Editing a minibinder against a Rubinisphaera protein

The target is a carboxypeptidase regulatory-like domain-containing protein from Rubinisphaera.

Target sequence: MAACLLALSCVTGCGGGDGPELATVSGTVTLNGQPLHGAVVTFLPKSGGRPAMANTDEDGHFKLNYSSTEMGGVAGSNTVRVSKQEAKPDGSGQQELIPEKYNEQSSLEYEVKPGRNDFEISLESK

Starting binder sequence: MSIYEIFYDLFEDLLNELKEEELTEEEEEEFKEEAQSAYNYAEKFNLNSDEIELLAIVFYRQFIEKIRRARRQ

Folding the sequences together gives this model.
Amino acid sequence: MAACLLALSCVTGCGGGDGPELATVSGTVTLNGQPLHGAVVTFLPKSGGRPAMANTDEDGHFKLNYSSTEMGGVAGSNTVRVSKQEAKPDGSGQQELIPEKYNEQSSLEYEVKPGRNDFEISLESK
Amino acid sequence: MSIYEIFYDLFEDLLNELKEEELTEEEEEEFKEEAQSAYNYAEKFNLNSDEIELLAIVFYRQFIEKIRRARRQ
Repeated sequence: MAACLLALSCVTGCGGGDGPELATVSGTVTLNGQPLHGAVVTFLPKSGGRPAMANTDEDGHFKLNYSSTEMGGVAGSNTVRVSKQEAKPDGSGQQELIPEKYNEQSSLEYEVKPGRNDFEISLESK
Repeated sequence: MSIYEIFYDLFEDLLNELKEEELTEEEEEEFKEEAQSAYNYAEKFNLNSDEIELLAIVFYRQFIEKIRRARRQ
């Protein structure tokens, strides 16, 4: 009956972590249906703490980094920001290529579950 | 020290680490351009020092993977 004593799996229950619960987060970002490369993707946990970040590759893929030594994002609800800025051709400064509703005033929210997460983030310029 | 100076120090350290990759002059210039992109992001969103450090690492890792991919063909 109580053969759930196969709780030998508590070998995986290392205590002592002070940081938040991290989960693996990857995904793909598109703008108007096209892969968005060179964009910064930021996951800001609603629980607080430091944001996790990634840069999208040429296929629009990203893998989230929590710190210099840890990958992933904070489990729970996260506000997500996507930004891609380029210098203006005339040298007068920089321009943001992504609408404010996805960065400065982002309302994007994703729930990061324990374990592995793979999100498709589809953005539209209007 | 200003956020600009902190960011420059971080990217200068990363550029020094990249010397073991034996970057061409074109690759070094590309890295500096990408670093400028990262700085623009940090400035726009008023990132603090911990966030700037993470952003620099994110850009560095992406750049390294891009270079190694190109060299593998």

All structures and binding effects described here are computed predictions, and none has been measured.

Round 1 takes the starting binder as the template, meaning the best design so far. If S37E+L47Q+L55A is made, the binder is predicted to bind far worse. In the template, loop residue L47 and helix 3 residue L55 cover target M53, L55 also meets target V40, and S37 grazes target Q85. The variant cannot be placed reliably, so lost hydrophobic packing is only a plausible cause. The template stays.

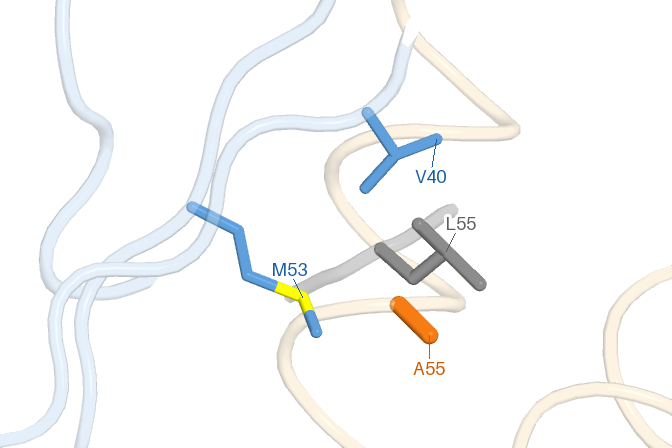
L55A beside target V40 and M53, with the old side chain gray, the new one orange and target residues blue. The close-ups each come from a single predicted structure, whose polar contacts are dashed; only those that persist from model to model count as bonds in the text.

In round 2, the Q62V form is predicted to grip the target more tightly. On helix 3, Q62 hydrogen bonds to the backbone of target N55 and T56 and rests against target N55 and D57. Valine gives up the hydrogen bonds but keeps the packing, suggesting that a shorter, less flexible side chain fits here at lower cost. Q62V enters the template.

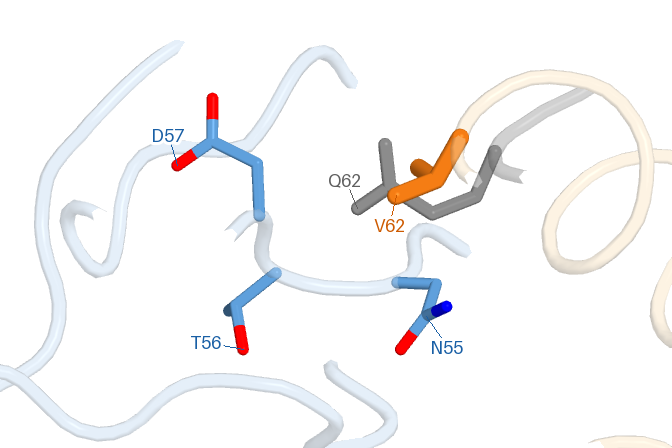
Q62V with target N55, T56 and D57.

In round 3, the I67V variant's computed affinity stays about level with the template's. Neither side chain at this helix 3 position has a lasting target contact, which may explain the indifference. Elsewhere, binder S37 gains a hydrogen bond to the target Q85 backbone, while binder L54 loses target Y66. The edit is not kept.

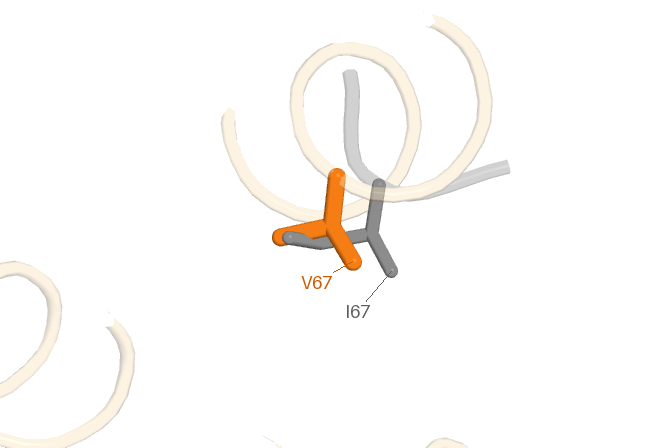
I67V, with no target residue near enough to draw.

Once F45Y+D50Y+E51F is introduced in round 4, the design is expected to become a far weaker binder. In the template, F45 lies against target R81 and E104, E51 lies against target P51 and M53, and D50 skims target R50. Bulkier side chains may crowd these sites, but no dependable complex is available to show it. The edits are dropped.

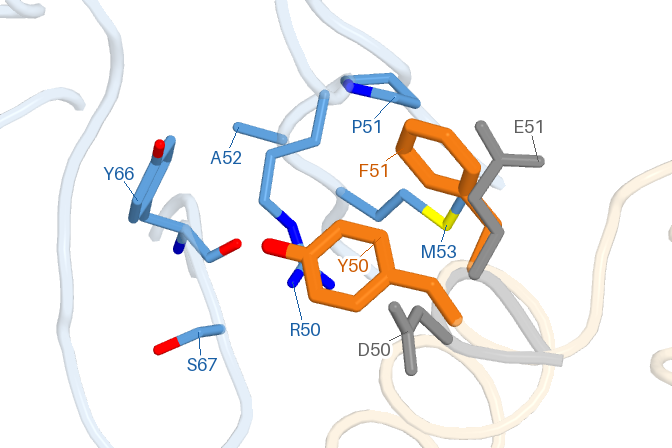
E51F+D50Y overlaid on the template's pose, with target R50, P51, A52, M53, Y66 and S67.

If E17K+V62N is made, as in round 5, the binder is predicted to bind about equally well. Binder position 17, on helix 1, has no steady contact either way. N62 keeps valine's contact with target N55 but loses target D57. Since asparagine is also short, size may matter more than polarity here. The template retains E17 and V62.

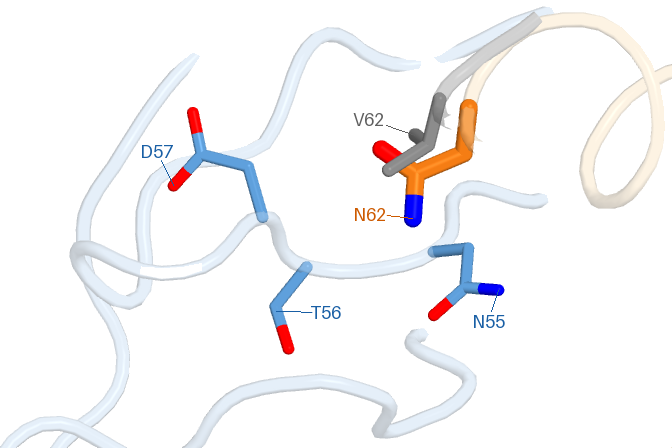
V62N with target N55, T56 and D57.

In round 6, the K44R+L47F form grips the target less tightly in the prediction. On helix 2, K44 forms a salt bridge with target E96 and touches target E104, whereas arginine pairs with both. In the binder's loop, F47 meets target M53 as leucine does. These contacts do not explain the loss, and neither edit is carried forward.

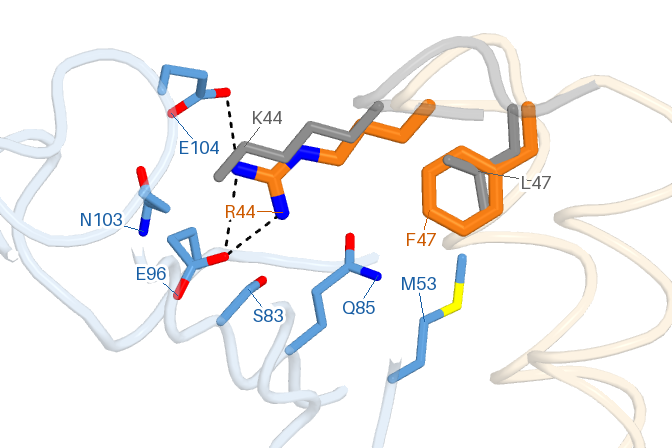
K44R+L47F with target M53, S83, Q85, E96, N103 and E104.

In round 7, the S37G+L54R+V62L variant's predicted affinity sinks far below the template's. Binder L54, on helix 3, normally nestles among target M53, N65, Y66 and S67, while V62 meets target N55 and D57 and S37 grazes target Q85. Arginine may force a charge into a packed site, and glycine may loosen helix 2, but the variant has no trustworthy bound structure to confirm either. The template stands.

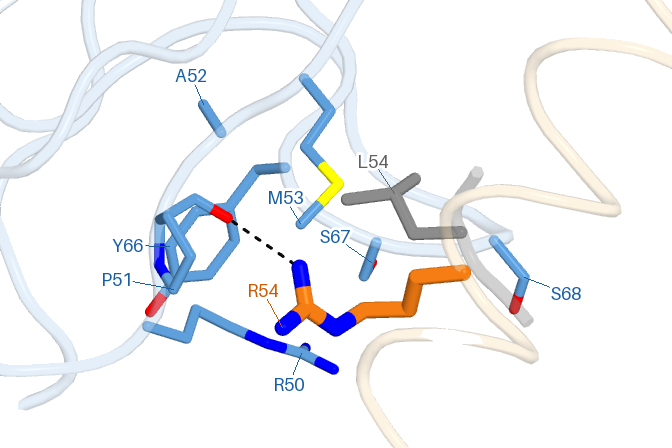
L54R with target R50, P51, A52, M53, Y66, S67 and S68.

Once R61W is introduced in round 8, the modelled binder becomes neither clearly tighter nor weaker. On helix 3, R61 hydrogen bonds to target N65 and the target S68 backbone. Tryptophan instead leans on target M71, and binder S37 gains a hydrogen bond to the target Q85 backbone. The exchange seems roughly even, and R61 stays.

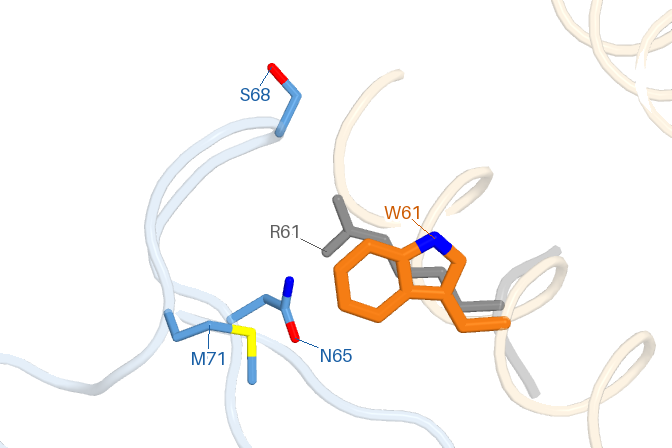
R61W with target N65, S68 and M71.

If V58I+V62L is made in round 9, the binder is expected to bind worse. On helix 3, I58 keeps valine's contacts with target A54, N55 and N65 and adds target M53, while L62 still meets target N55 and D57. Binder S37 engages target Q85 and Q94, but binder L54 loses target Y66. The larger side chains may disturb how the helix sits. Both valines remain.

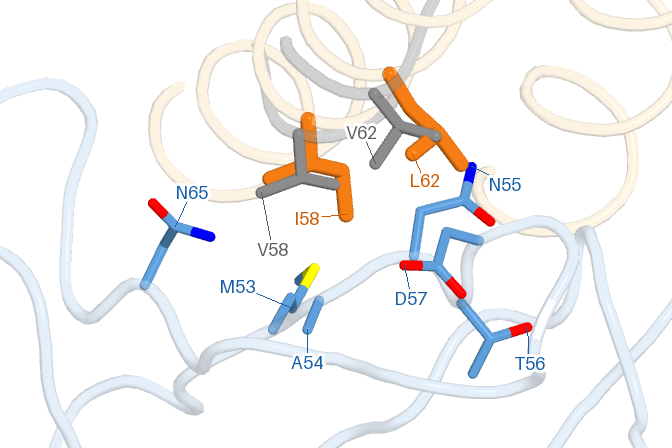
V58I+V62L with target M53, A54, N55, T56, D57 and N65.

In round 10, the F45L+D50N+E51D form is predicted to grip far less tightly. Where F45 on helix 2 presses against target R81 and E104, leucine only brushes R81. N50 still skims target R50, and D51 adds a salt bridge to it while keeping target P51 and M53. Losing the aromatic ring is the likeliest cause, though it is not tested alone. The edits are discarded.

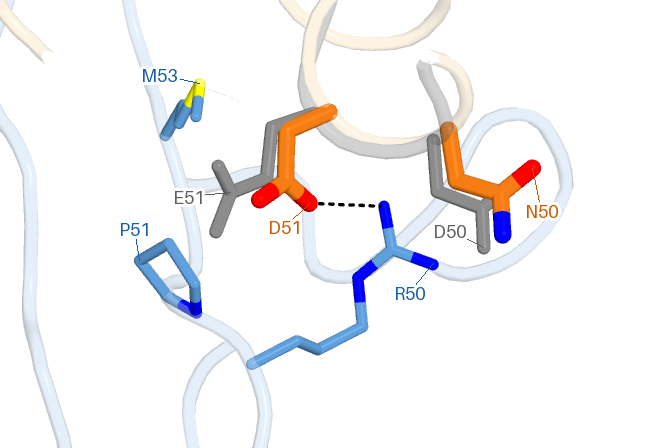
E51D+D50N with target R50, P51 and M53.

In round 11, the S37N+N40A+Y41F variant's modelled affinity rises above the template's. All the edits lie on helix 2. Where serine only grazes target Q85, N37 rests on it and hydrogen bonds to its backbone and to target Q94. A40 keeps asparagine's contacts with target Q85 and Q94. F41 stays on target V40 and S83 but gives up tyrosine's hydrogen bond to target T42, and binder L54 loses target Y66. The N37 amide plausibly suits this polar patch, but the credit cannot be separated. All three edits join the template.

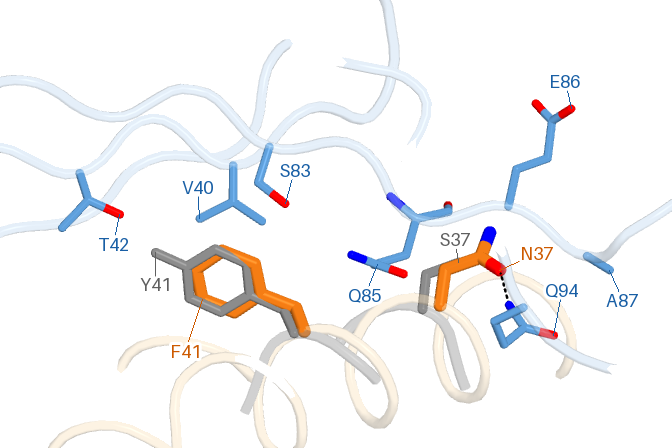
Y41F+S37N with target V40, T42, S83, Q85, E86, A87 and Q94.

Once Q36A+A38F is introduced in round 12, the design is predicted to become a tighter binder. On helix 2, position 36 hardly reaches target Q94 before or after. A38 has no lasting contact, whereas F38 reaches target V40 and N55, which binder F59 now leaves. Binder N37 also gains target E86, and binder R61 gains target M71. The new ring may cover this strand surface better than F59 does. Both edits are carried forward.

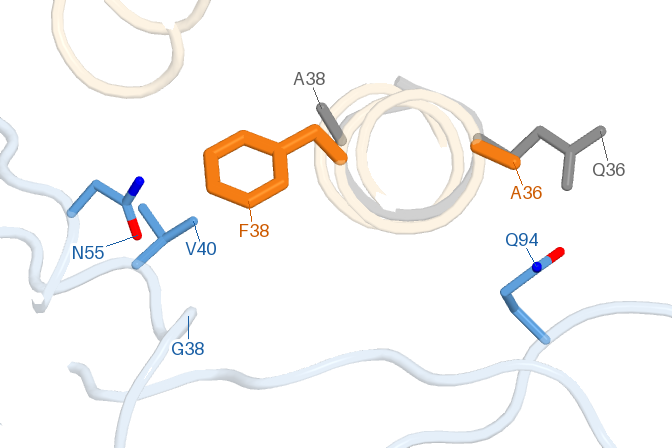
A38F+Q36A with target G38, V40, N55 and Q94.

If A36I+F41Y+F45Y is made in round 13, the binder is predicted to bind far worse. I36 still only skims target Q94. Y41 keeps its packing and adds hydrogen bonds to target T42 and R81, and Y45 remains on target R81 and E104. However, binder L54 loses target A52 and binder R61 loses target M71. Burying the hydroxyls may cost more than it returns, though the contacts leave so large a drop unexplained. The template is unchanged.

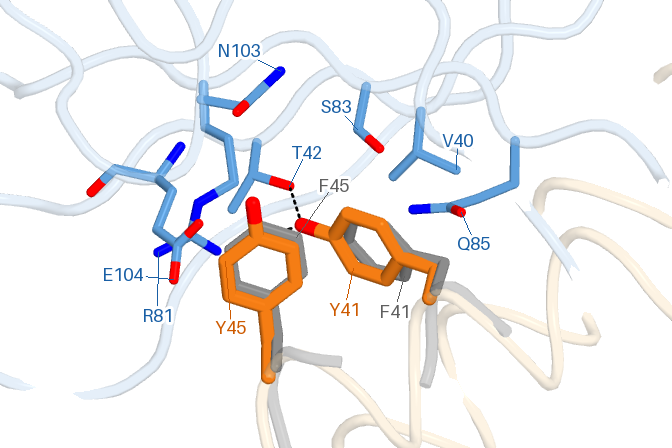
F41Y+F45Y with target V40, T42, R81, S83, Q85, N103 and E104.

In round 14, the K44R+I57H+V62N form is expected to grip far less tightly. R44 moves the salt bridge from target E96 to target E104. On helix 3, H57 keeps isoleucine's contact with target S68 and hydrogen bonds to target N65, while binder R61 loses its hold on target N65 and M71. N62 trades packing against target T56 and D57 for hydrogen bonds to target N55. The new polar contacts may merely displace useful ones. None of the edits is kept.

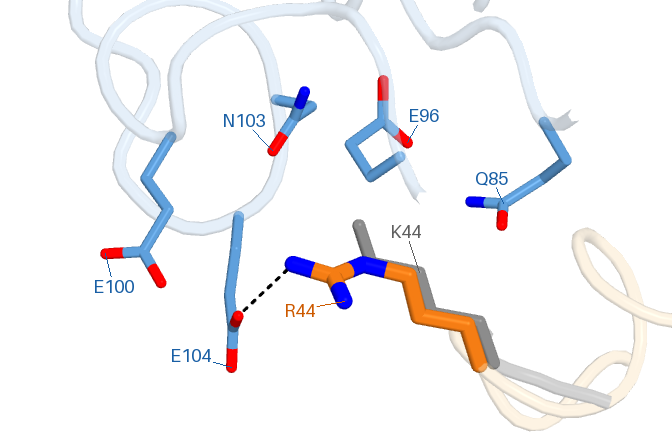
K44R with target Q85, E96, E100, N103 and E104.

In round 15, the A36K+S49A+I57F variant's predicted affinity stays roughly level with the template's. Binder position 36 remains at the fringe of target Q94, and position 49 on helix 3 has no steady contact either way. F57 keeps target S68 and adds target N65, while binder N37 loses target E86. The edited positions appear tolerant, and the template stays.

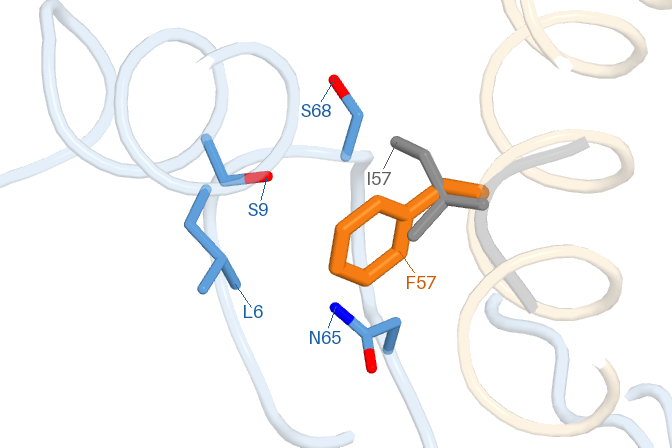
I57F with target L6, S9, N65 and S68.

Once F45Y+R61A is introduced in round 16, the design is predicted to become a far weaker binder. In the template, F45 rests on target R81 and E104, and R61 hydrogen bonds to target N65 and touches target M71, despite the nearby positive charge of target K63. The variant finds no reliable placement, so the added hydroxyl, the lost arginine or both could be responsible. The edits are dropped.

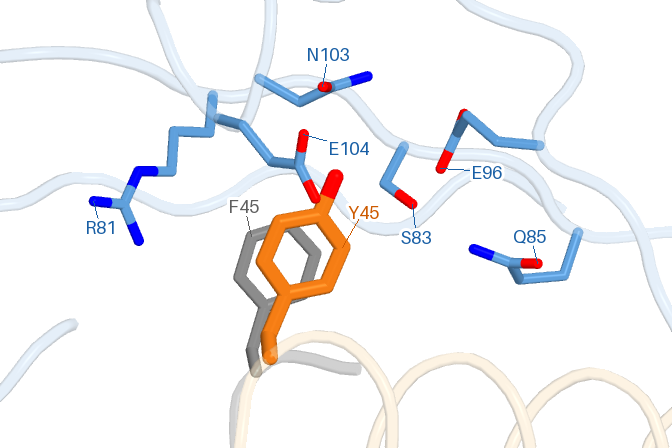
F45Y overlaid on the template's pose, with target R81, S83, Q85, E96, N103 and E104.

The best design is the template from round 12, carrying Q36A+S37N+A38F+N40A+Y41F+Q62V. It is predicted to bind far better than the starting binder, and its interface is modelled with confidence.

Final sequence: MSIYEIFYDLFEDLLNELKEEELTEEEEEEFKEEAANFYAFAEKFNLNSDEIELLAIVFYRVFIEKIRRARRQ

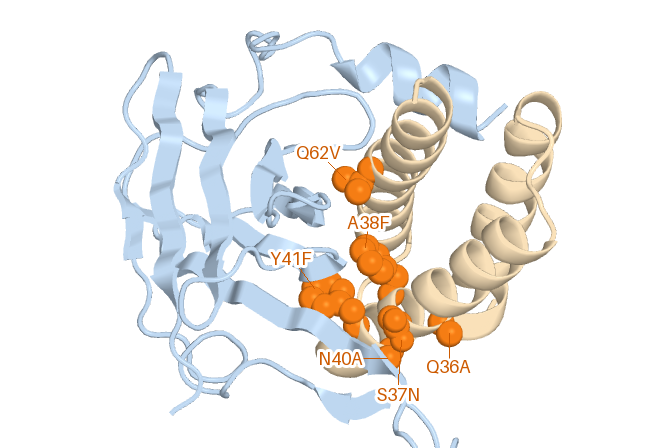
The whole final complex, with the target pale blue, the binder pale orange and side chains that differ from the start as orange spheres.

On binder helix 2, the predictions favor phenylalanines at 38 and 41 over target V40, and at 45 against target R81 and E104. Beside them they favor asparagine at 37 for target Q85 and Q94, and lysine at 44 for target E96. In the loop and helix 3, they favor keeping aliphatic L47, L54, L55 and V58 across the target's V40, M53 and N65 surface, with a short side chain such as valine at 62 beside target N55. Binder position 61 accepts arginine or tryptophan, and positions 17, 36, 49 and 67 appear to matter little.

The predictions argue against replacing F45 with tyrosine or leucine, putting arginine at 44 or 54, trimming 55 or 61 to alanine, and enlarging 58 and 62 together, although each warning comes from combined edits. Overall, they favor close nonpolar packing, and extra hydrogen bonds or salt bridges are no guarantee of tighter predicted binding.